# Editing an antibody against a Sphingomonas winged helix protein

The target is a winged helix DNA-binding domain-containing protein from Sphingomonas, or possibly one domain of it: MTNIRILTAWAHALAYITRETPVRLSVAQLAVFALAALGDRMGTPVTFTQLHDALDGAPGGAIHTTYGVFFEERRGVRNLGWLRQERSVDDLRIKWLRLTPKGAEVLDAVLRHLETGEQD

The starting binder is an antibody Fv with a heavy and a light chain: VH: EVQLVESGGGLVQPGGSLRLSCVASGFTIRFHLINWVRQAPGKGLEWLSYILGLLNIKYYADSVKGRFTISRDNAKNSMYLQMNSLRAEDTAVYYCVRSNLFLGPLLGPNEEESWGQGTLVTVSS VL: DIVMTQSPLSLPVTPGEPASISCRSSQSLNEYNLNRLDWYLQKPGQSPQLLIYLASNRASGVPDRFSGSGSGTDFTLKISRVEAEDVGVYYCMQSKKHRTFGQGTRLEIK

The two are predicted to dock like this:
């Protein structure tokens, strides 16, 4: 049935993300990745500020720490490397969120589970 | 059958305002990338503005930024373009467009892109 | 800002002959093996219609005499045998970063 297939697909996608993530990710962090990936894939990239506003500005510094985990930064902390920032040529204050090759692979695997409901 | 119907065009003086409407049927506007595109008489196409899905994230071309505002009403399945401080160079046919949603080879079949028939805006004394 | 440049801007053809339109972008349109370049046809008196998406994929209902190719910054639309109904203006458009049209190529019957 369609509803069972949707629930199964969702559960498999979450299980895949859980297995592939070496760090603890929150629901807010997953939302950030999914929304940045959507913008990238549609050719309508989004900024960190736009995501913050869309998610109703989650309280405190949690949103800032949420985004840092996706970048390849040199802070002595393991980062996922799923996203990168791309500065706007016209306004250097604007930083678009784009997928890295690694982030694109993760997205495609998640979407494969969601579309077919098949285990990876 | 997917349809987009623009309305609200007409004659307006420089400095004036108009509000264009785009009514969608056959799909839910909330979940799609919806755009305004214009074409001045005898000229090429110009992509003006879009509104992105559930996030309500908006973009404006530099030629209209600060003067035009895109919005939508999900209950009426409609998108709008509020045009202020109109200039002669804003004279054009304005199209409402649902963008093609191909996001990669792994995402299955695309939804087709759809264009309305357009509405003419004339900015003249 | 990604600038799109088409050539030629005017293309007279004889029916039955092939036609080719070039489109160049100021930046690579390649993202992870996707080239975000679309082709449109606007027939006289009509709204534009999508012909080709992501460089090489024909939109639904588009005849197979239309084909797209290219990658990075250089793209080509080909019509293997031009028919009278193919008259109109052809536009390329990048969809990598927002959306930008080329100037258009007017295809006419000689």
């Amino acid at each position: 049935m369609t509803n069972i297939r949707i629930l199964t697909a969702w559960a498999h996608a979450l299980a895949y993300i859980t297995r592939e993530t070496p760090v603890r990710l929150s629901v807010a962090q997953l939302a950030v990745f999914a929304l940045a990936a959507l913008g990238d894939r549609m050719g309508t990239p989004v900024t960190f500020t736009q995501l913050h506003d869309a998610l109703d500005g989650a309280p405190g510094g949690a949103i800032h720490t949420t985004y840092g985990v996706f970048f390849e930064e040199r802070r002595g902390v393991r980062n996922l490397g799923w996203l990168r920032q791309e500065r706007s040529v016209d306004d250097l204050r604007i930083k678009w969120l784009r997928l890295t090759p690694k982030g694109a692979e993760v997205l495609d695997a998640v979407l494969r589970h969601l579309e077919t409901g098949e285990q990876d | 059958e997917v349809q987009l119907v623009e309305s609200g065009g007409g004659l307006v003086q420089p400095g004036g305002s108009l509000r264009l409407s785009c009514v969608a049927s056959g799909f839910t506007i909330r979940f799609h990338l919806i755009n305004w595109v214009r074409q001045a008489p005898g000229k090429g196409l110009e992509w003006l503005s879009y509104i992105l899905g559930l996030l309500n994230i908006k973009y404006y071309a530099d030629s209209v930024k600060g003067r035009f505002t895109i919005s939508r009403d999900n209950a009426k399945n409609s998108m709008y373009l509020q045009m202020n401080s109109l200039r002669a160079e804003d004279t054009a046919v304005y199209y409402c467009v649902r963008s093609n949603l191909f996001l990669g080879p792994l995402l299955g079949p695309n939804e087709e892109e759809s264009w309305g028939q357009g509405t003419l805006v004339t900015v003249s004394s | 800002d990604i600038v799109m440049t088409q050539s030629p801007l005017s293309l007279p053809v004889t029916p039955g002959e092939p036609a080719s339109i070039s489109c160049r972008s100021s930046q690579s349109l390649n993202e992870y093996n996707l080239n975000r370049l679309d082709w449109y046809l606007q027939k006289p008196g009509q709204s534009p219609q999508l012909l080709i998406y992501l460089a090489s994929n024909r939109a639904s209902g588009v005849p197979d005499r239309f084909s797209g190719s290219g990658s990075g910054t250089d793209f080509t639309l080909k019509i293997s045998r031009v028919e009278a109904e193919d008259v109109g203006v052809y536009y390329c458009m990048q969809s990598k970063k927002h959306r930008t049209f080329g100037q258009g190529t007017r295809l006419e019957i000689k």

The site includes a target helix carrying Leu38, Asp40, Arg41 and Met42, and the following loop from Gly43 to Val46. Target strands contribute Arg84, Glu86, Trp96, Arg98 and Leu99, while helical residues such as Ala104 and Leu111 extend the surface.

Numbering runs sequentially along each chain, with no antibody scheme. Every structure and every change in binding here is a prediction, not a measurement. Each trial edits the best design so far, called the parent, and is compared with it.

## Trial 1: light Tyr32Thr

Light Tyr32Thr, in CDR-L1, is predicted to stabilize the complex greatly. The tyrosine lies against target Leu99, Thr100, Pro101 and Ala104 and hydrogen-bonds to the Leu99 backbone. Threonine touches only Leu99 and Ala104.

Nearby, light Glu31 gains contact with target Arg98, and light Arg36 moves its hydrogen bond from the backbone of target Arg41 to that of Asp40. A compact residue may let the whole loop settle better. This design becomes the parent.

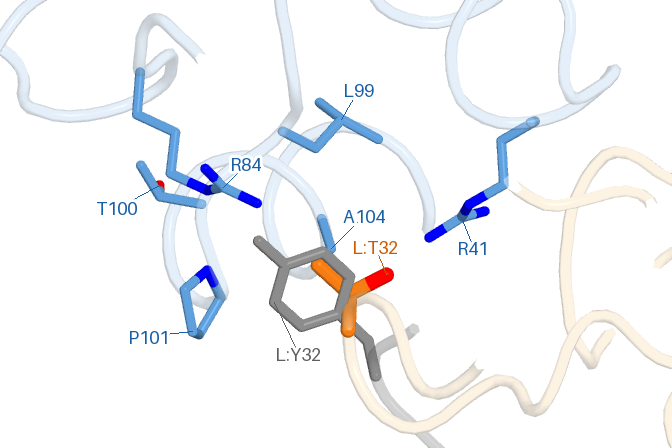
Light Tyr32Thr, with the old side chain in gray, the new one in orange and target residues including Leu99 and Ala104 in blue. Throughout, dashed lines are the polar contacts of just the one model drawn; a bond that most other predictions lack is treated as absent in the text.

## Trial 2: heavy Leu107Tyr

Heavy Leu107Tyr, in CDR-H3, leaves predicted stability about the same. Both residues rest against target Leu111 and Glu115. Tyrosine adds a hydrogen bond to the target Arg112 backbone, which may only repay the cost of displacing water. The parent stays.

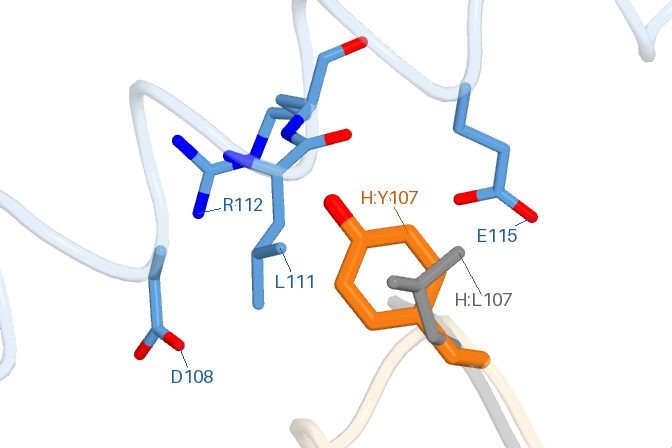
Heavy Leu107Tyr beside target Leu111, Arg112 and Glu115.

## Trial 3: heavy Leu106Arg

With heavy Leu106Arg, also in CDR-H3, the complex is predicted to be about as stable as before. Leucine touches target Arg112, whereas arginine finds no lasting partner, so that contact seems dispensable. The edit is not kept.

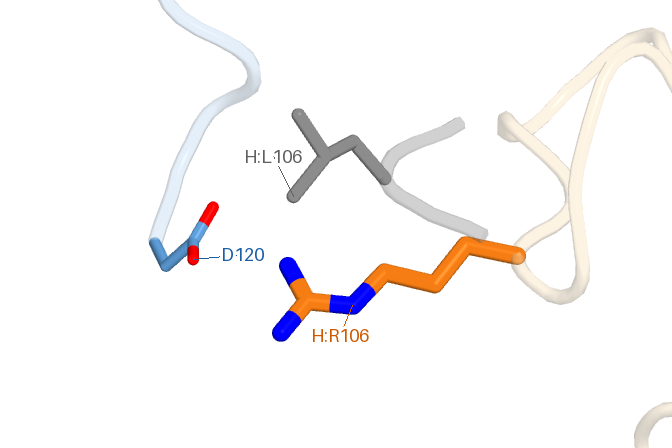
Heavy Leu106Arg with target Asp120, the old binder overlaid on the new pose.

## Trial 4: heavy Leu52Glu

Heavy Leu52Glu, in CDR-H2, is predicted to destabilize the complex severely. Leucine only grazes target Thr44 and Val46, and the glutamate variant cannot be placed reliably, so its contacts are unknown. Burying a charge near the nonpolar target Leu38 and Met42 is a plausible cause. The parent stays.

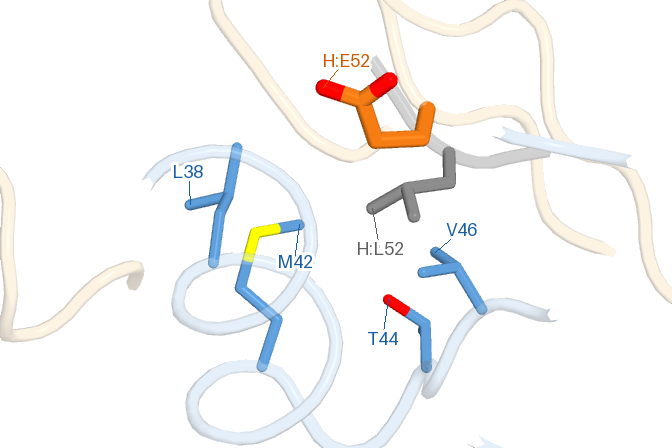
Heavy Leu52Glu with target Leu38, Met42, Thr44 and Val46.

## Trial 5: heavy Leu52Phe and Leu107Tyr, light Glu31Leu

Together, heavy Leu52Phe, heavy Leu107Tyr and light Glu31Leu are predicted to destabilize the complex greatly. Heavy Phe52 reaches target Leu38 and Met42, while heavy Tyr107 loses hold of the target. In CDR-L1, light Leu31 touches target Asp40 but cannot keep glutamate's salt bridge to target Arg84.

The backbone hydrogen bond from heavy Leu103 to target Arg41 also disappears. This trial alone cannot apportion the damage, and the edits are dropped.

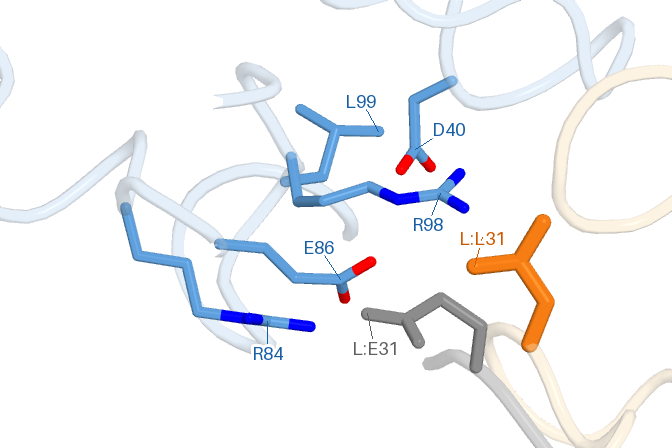
Light Glu31Leu among target Asp40, Arg84, Glu86 and Arg98.

## Trial 6: heavy Pro105Lys, light Lys97Pro and His98Leu

Combining heavy Pro105Lys with light Lys97Pro and His98Leu is predicted to destabilize the complex sharply. In the parent, heavy Pro105 has no steady partner, both CDR-L3 residues lean on target Trp96, and light His98 forms a backbone-to-backbone hydrogen bond with target Gly43.

The variant's position is too uncertain to show new contacts. Proline restricts the backbone, so removing one and adding another could reshape both loops. The parent stays.

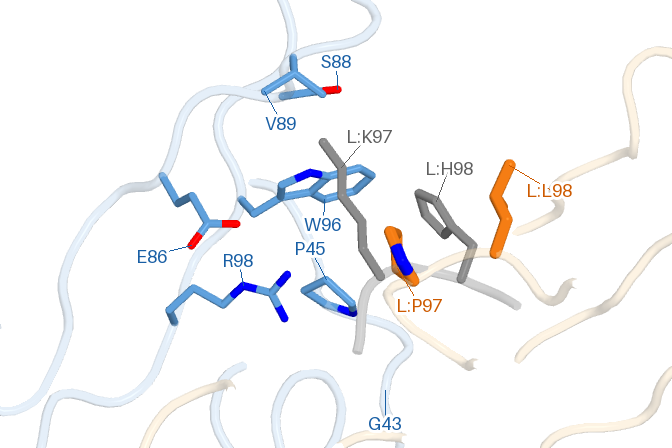
Light Lys97Pro and His98Leu near target Gly43, Trp96 and Arg98.

## Trial 7: heavy Leu52Phe and Leu107Tyr

Heavy Leu52Phe with heavy Leu107Tyr makes little difference to predicted stability. The phenylalanine again meets target Leu38 and Met42, while the tyrosine gives up target Leu111 and Glu115 and merely brushes Asp108. The pair is not kept.

This design differs from that of trial 5 only at light position 31. In this background, Glu31Leu therefore accounts for the large loss, probably by removing the salt bridge to target Arg84.

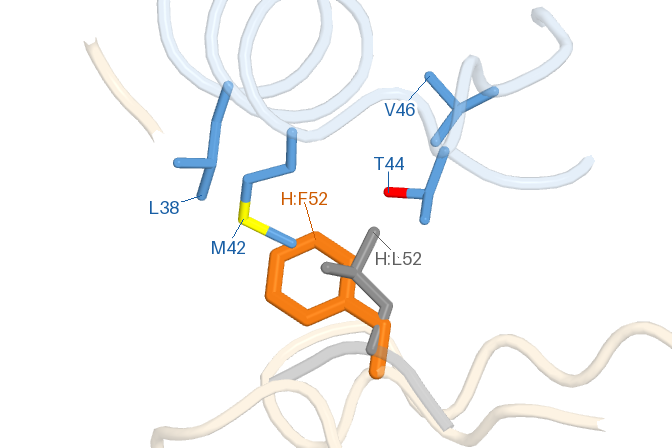
Heavy Leu52Phe with target Leu38, Met42, Thr44 and Val46.

## Trial 8: heavy Leu103Glu

The CDR-H3 edit heavy Leu103Glu is predicted to destabilize the complex. Leucine touches target Leu111 and makes a backbone hydrogen bond to target Arg41. Glutamate trades these for a salt bridge with Arg41, which apparently does not make up for them. The parent stays.

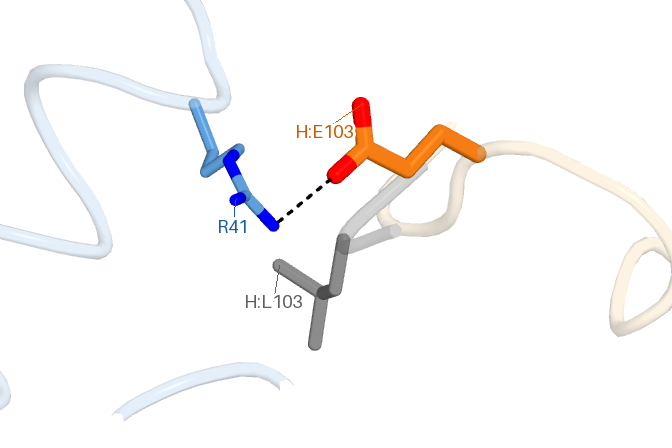
Heavy Leu103Glu with target Arg41, the old binder overlaid on the new pose.

## Trial 9: heavy Leu106Ile, light Thr32Tyr

Heavy Leu106Ile and light Thr32Tyr are jointly predicted to destabilize the complex. Isoleucine keeps contact with target Arg112 and adds Asp108. The restored tyrosine hydrogen-bonds to the backbones of target Leu99 and Thr100, but light Glu31 loses touch with target Arg98. Trial 1 makes the tyrosine the likelier cause, despite its extra bonds. Neither edit is kept.

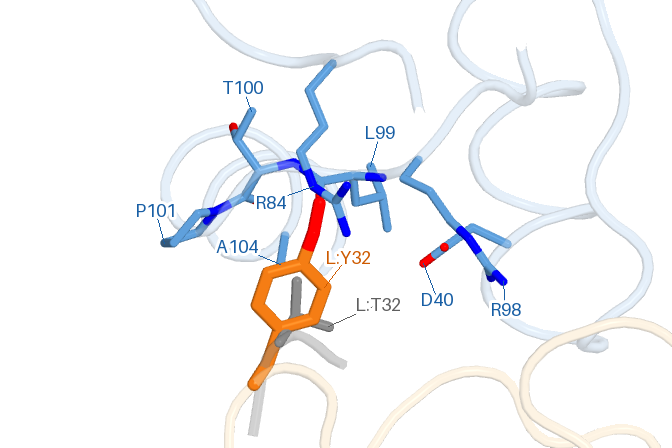
Light Thr32Tyr beside target Leu99, Thr100, Pro101 and Ala104.

## Trial 10: heavy His32Tyr and Leu52Phe, light Lys97Thr

As a set, heavy His32Tyr, heavy Leu52Phe and light Lys97Thr are predicted to stabilize the complex. Heavy position 32, in CDR-H1, has no steady target contact before or after. Heavy Phe52 settles against target Leu38 and Met42, and light Thr97 exchanges lysine's contact with target Trp96 for a hydrogen bond to Arg98.

Light Lys96 also comes to rest on that arginine, and light Asp1 gains a backbone hydrogen bond to target Asp90. Removing a positive charge near target Arg98 may help, though no edit can be credited alone. All three enter the new parent.

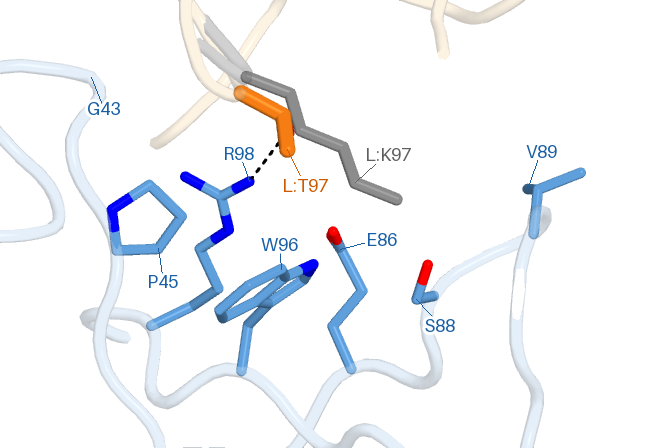
Light Lys97Thr near target Glu86, Trp96 and Arg98.

## Trial 11: heavy Phe102Tyr, light Thr32Tyr and Lys96Leu

Heavy Phe102Tyr plus light Thr32Tyr and Lys96Leu is predicted to destabilize the complex. Heavy position 102 still skims target Arg41 and Met42, and light Leu96 preserves lysine's contacts with target Arg98. Light Tyr32 now hydrogen-bonds to target Arg84 while light Glu31 loses its salt bridge there, suggesting that the ring competes with its neighbor. The parent stays.

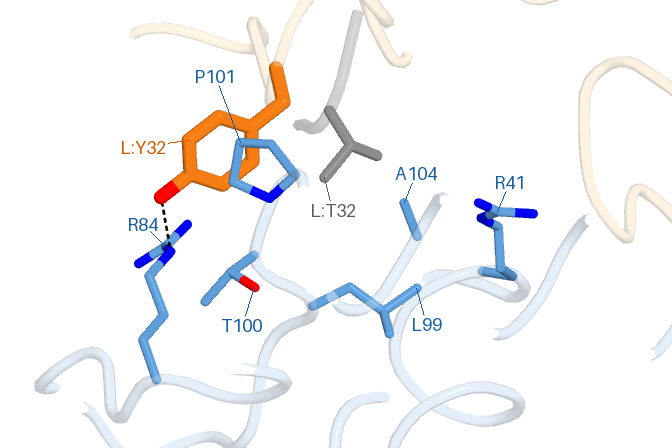
Light Thr32Tyr with target Arg84, Thr100 and Pro101.

## Trial 12: light Ser95Leu

Predicted stability is essentially unchanged by light Ser95Leu, in CDR-L3. Serine and leucine alike make only glancing contact with target Met42 and Gly43, so the added bulk finds no new partner. The edit is dropped.

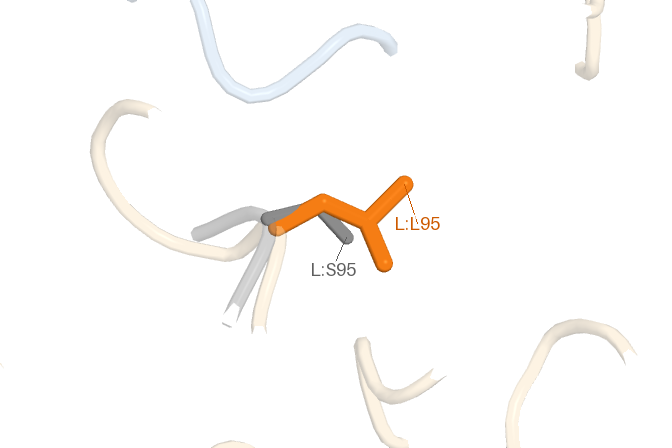
Light Ser95Leu, with no target residue close enough to be drawn.

## Trial 13: light Ser95Thr, His98Val and Arg99Tyr

The CDR-L3 edits light Ser95Thr, His98Val and Arg99Tyr are predicted to destabilize the complex. Threonine stays at the margin, and tyrosine keeps arginine's hydrogen bond to the target Met42 backbone while adding contact with Gly43 and Thr44.

Valine retains the backbone bond to target Gly43 but no longer reaches Trp96, and light Lys96 stops resting on target Arg98. Those losses may outweigh the gains. The parent stays.

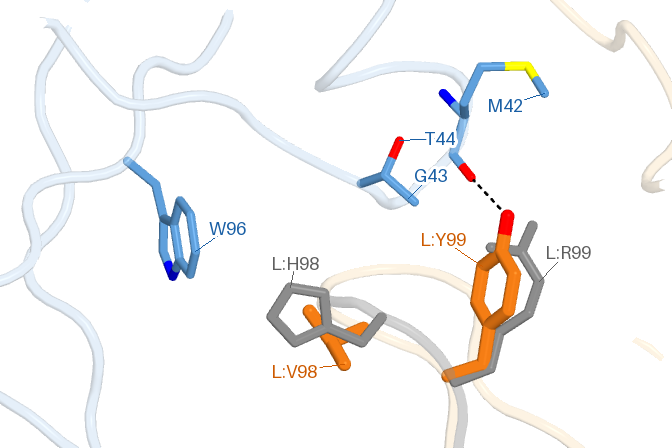
Light Arg99Tyr and His98Val with target Met42, Gly43, Thr44 and Trp96.

## Trial 14: heavy Phe102Ser, light Thr32Lys

Pairing heavy Phe102Ser with light Thr32Lys is predicted to destabilize the complex. Serine loses the ring's faint contact with target Arg41 and Met42. Lysine gives up threonine's fit against target Leu99 and only grazes Pro101 and Ala104. Light Arg36 also loses its salt bridge and hydrogen bond to target Asp40. Either edit could be responsible, and neither is kept.

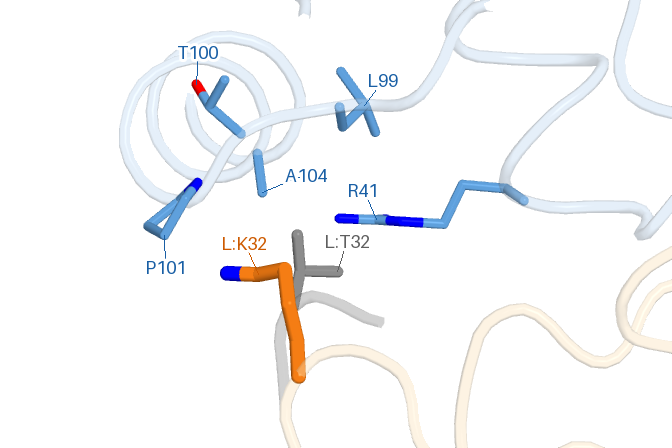
Light Thr32Lys beside target Leu99, Pro101 and Ala104.

## Trial 15: heavy Gly104Ile, light Ser95Phe

Heavy Gly104Ile with light Ser95Phe is predicted to stabilize the complex. Where the CDR-H3 glycine has no steady contact, isoleucine nestles against target Leu38 and Leu111. Light Phe95, like serine, only brushes target Met42 and Gly43, and now Arg41 too. Covering the nonpolar leucines is the more evident explanation, although the edits are not tested apart. Both are kept.

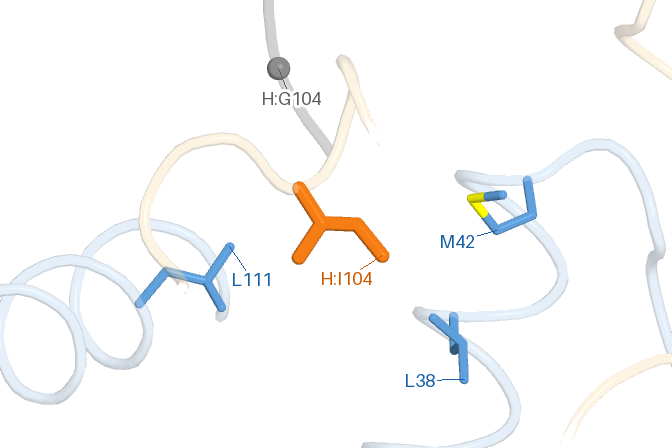
Heavy Gly104Ile with target Leu38, Met42 and Leu111, the old binder overlaid on the new pose.

## The resulting design

The best design comes from trial 15. It carries heavy His32Tyr, Leu52Phe and Gly104Ile with light Tyr32Thr, Ser95Phe and Lys97Thr. Its interface is modelled with confidence, and the complex is predicted to be far more stable than at the start.

Its sequence is: VH: EVQLVESGGGLVQPGGSLRLSCVASGFTIRFYLINWVRQAPGKGLEWLSYIFGLLNIKYYADSVKGRFTISRDNAKNSMYLQMNSLRAEDTAVYYCVRSNLFLIPLLGPNEEESWGQGTLVTVSS VL: DIVMTQSPLSLPVTPGEPASISCRSSQSLNETNLNRLDWYLQKPGQSPQLLIYLASNRASGVPDRFSGSGSGTDFTLKISRVEAEDVGVYYCMQFKTHRTFGQGTRLEIK

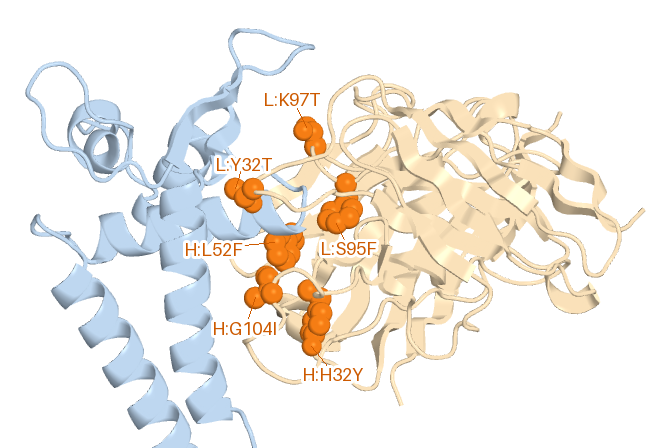
The whole final complex, with the target in pale blue, the binder in pale orange and side chains that differ from the start as orange spheres.

## What this target wants from a binder

The predictions favor nonpolar cover over target Leu38, Met42 and Leu111. Heavy Leu33, Phe52, Leu101 and Ile104 supply it, although the gains with Phe52 and Ile104 come alongside other edits. Glutamate is best avoided at heavy positions 52 and 103, even where it can form a salt bridge.

In CDR-L1, they favor glutamate at light position 31 to pair with target Arg84, and a compact threonine at 32, with light Arg36 engaging target Asp40. Designs with tyrosine or lysine at light position 32, or leucine at 31, fare worse.

In CDR-L3, the favored design hydrogen-bonds to target Arg98 through the light Lys96 backbone and the small, polar light Thr97. Light His98 lays a ring against target Trp96 and, with light Arg99, holds the target backbone at Gly43 and Met42. Combinations that replace this histidine fare worse, so the predictions favor keeping it, while single edits at heavy 106, heavy 107 and light 95 make little difference.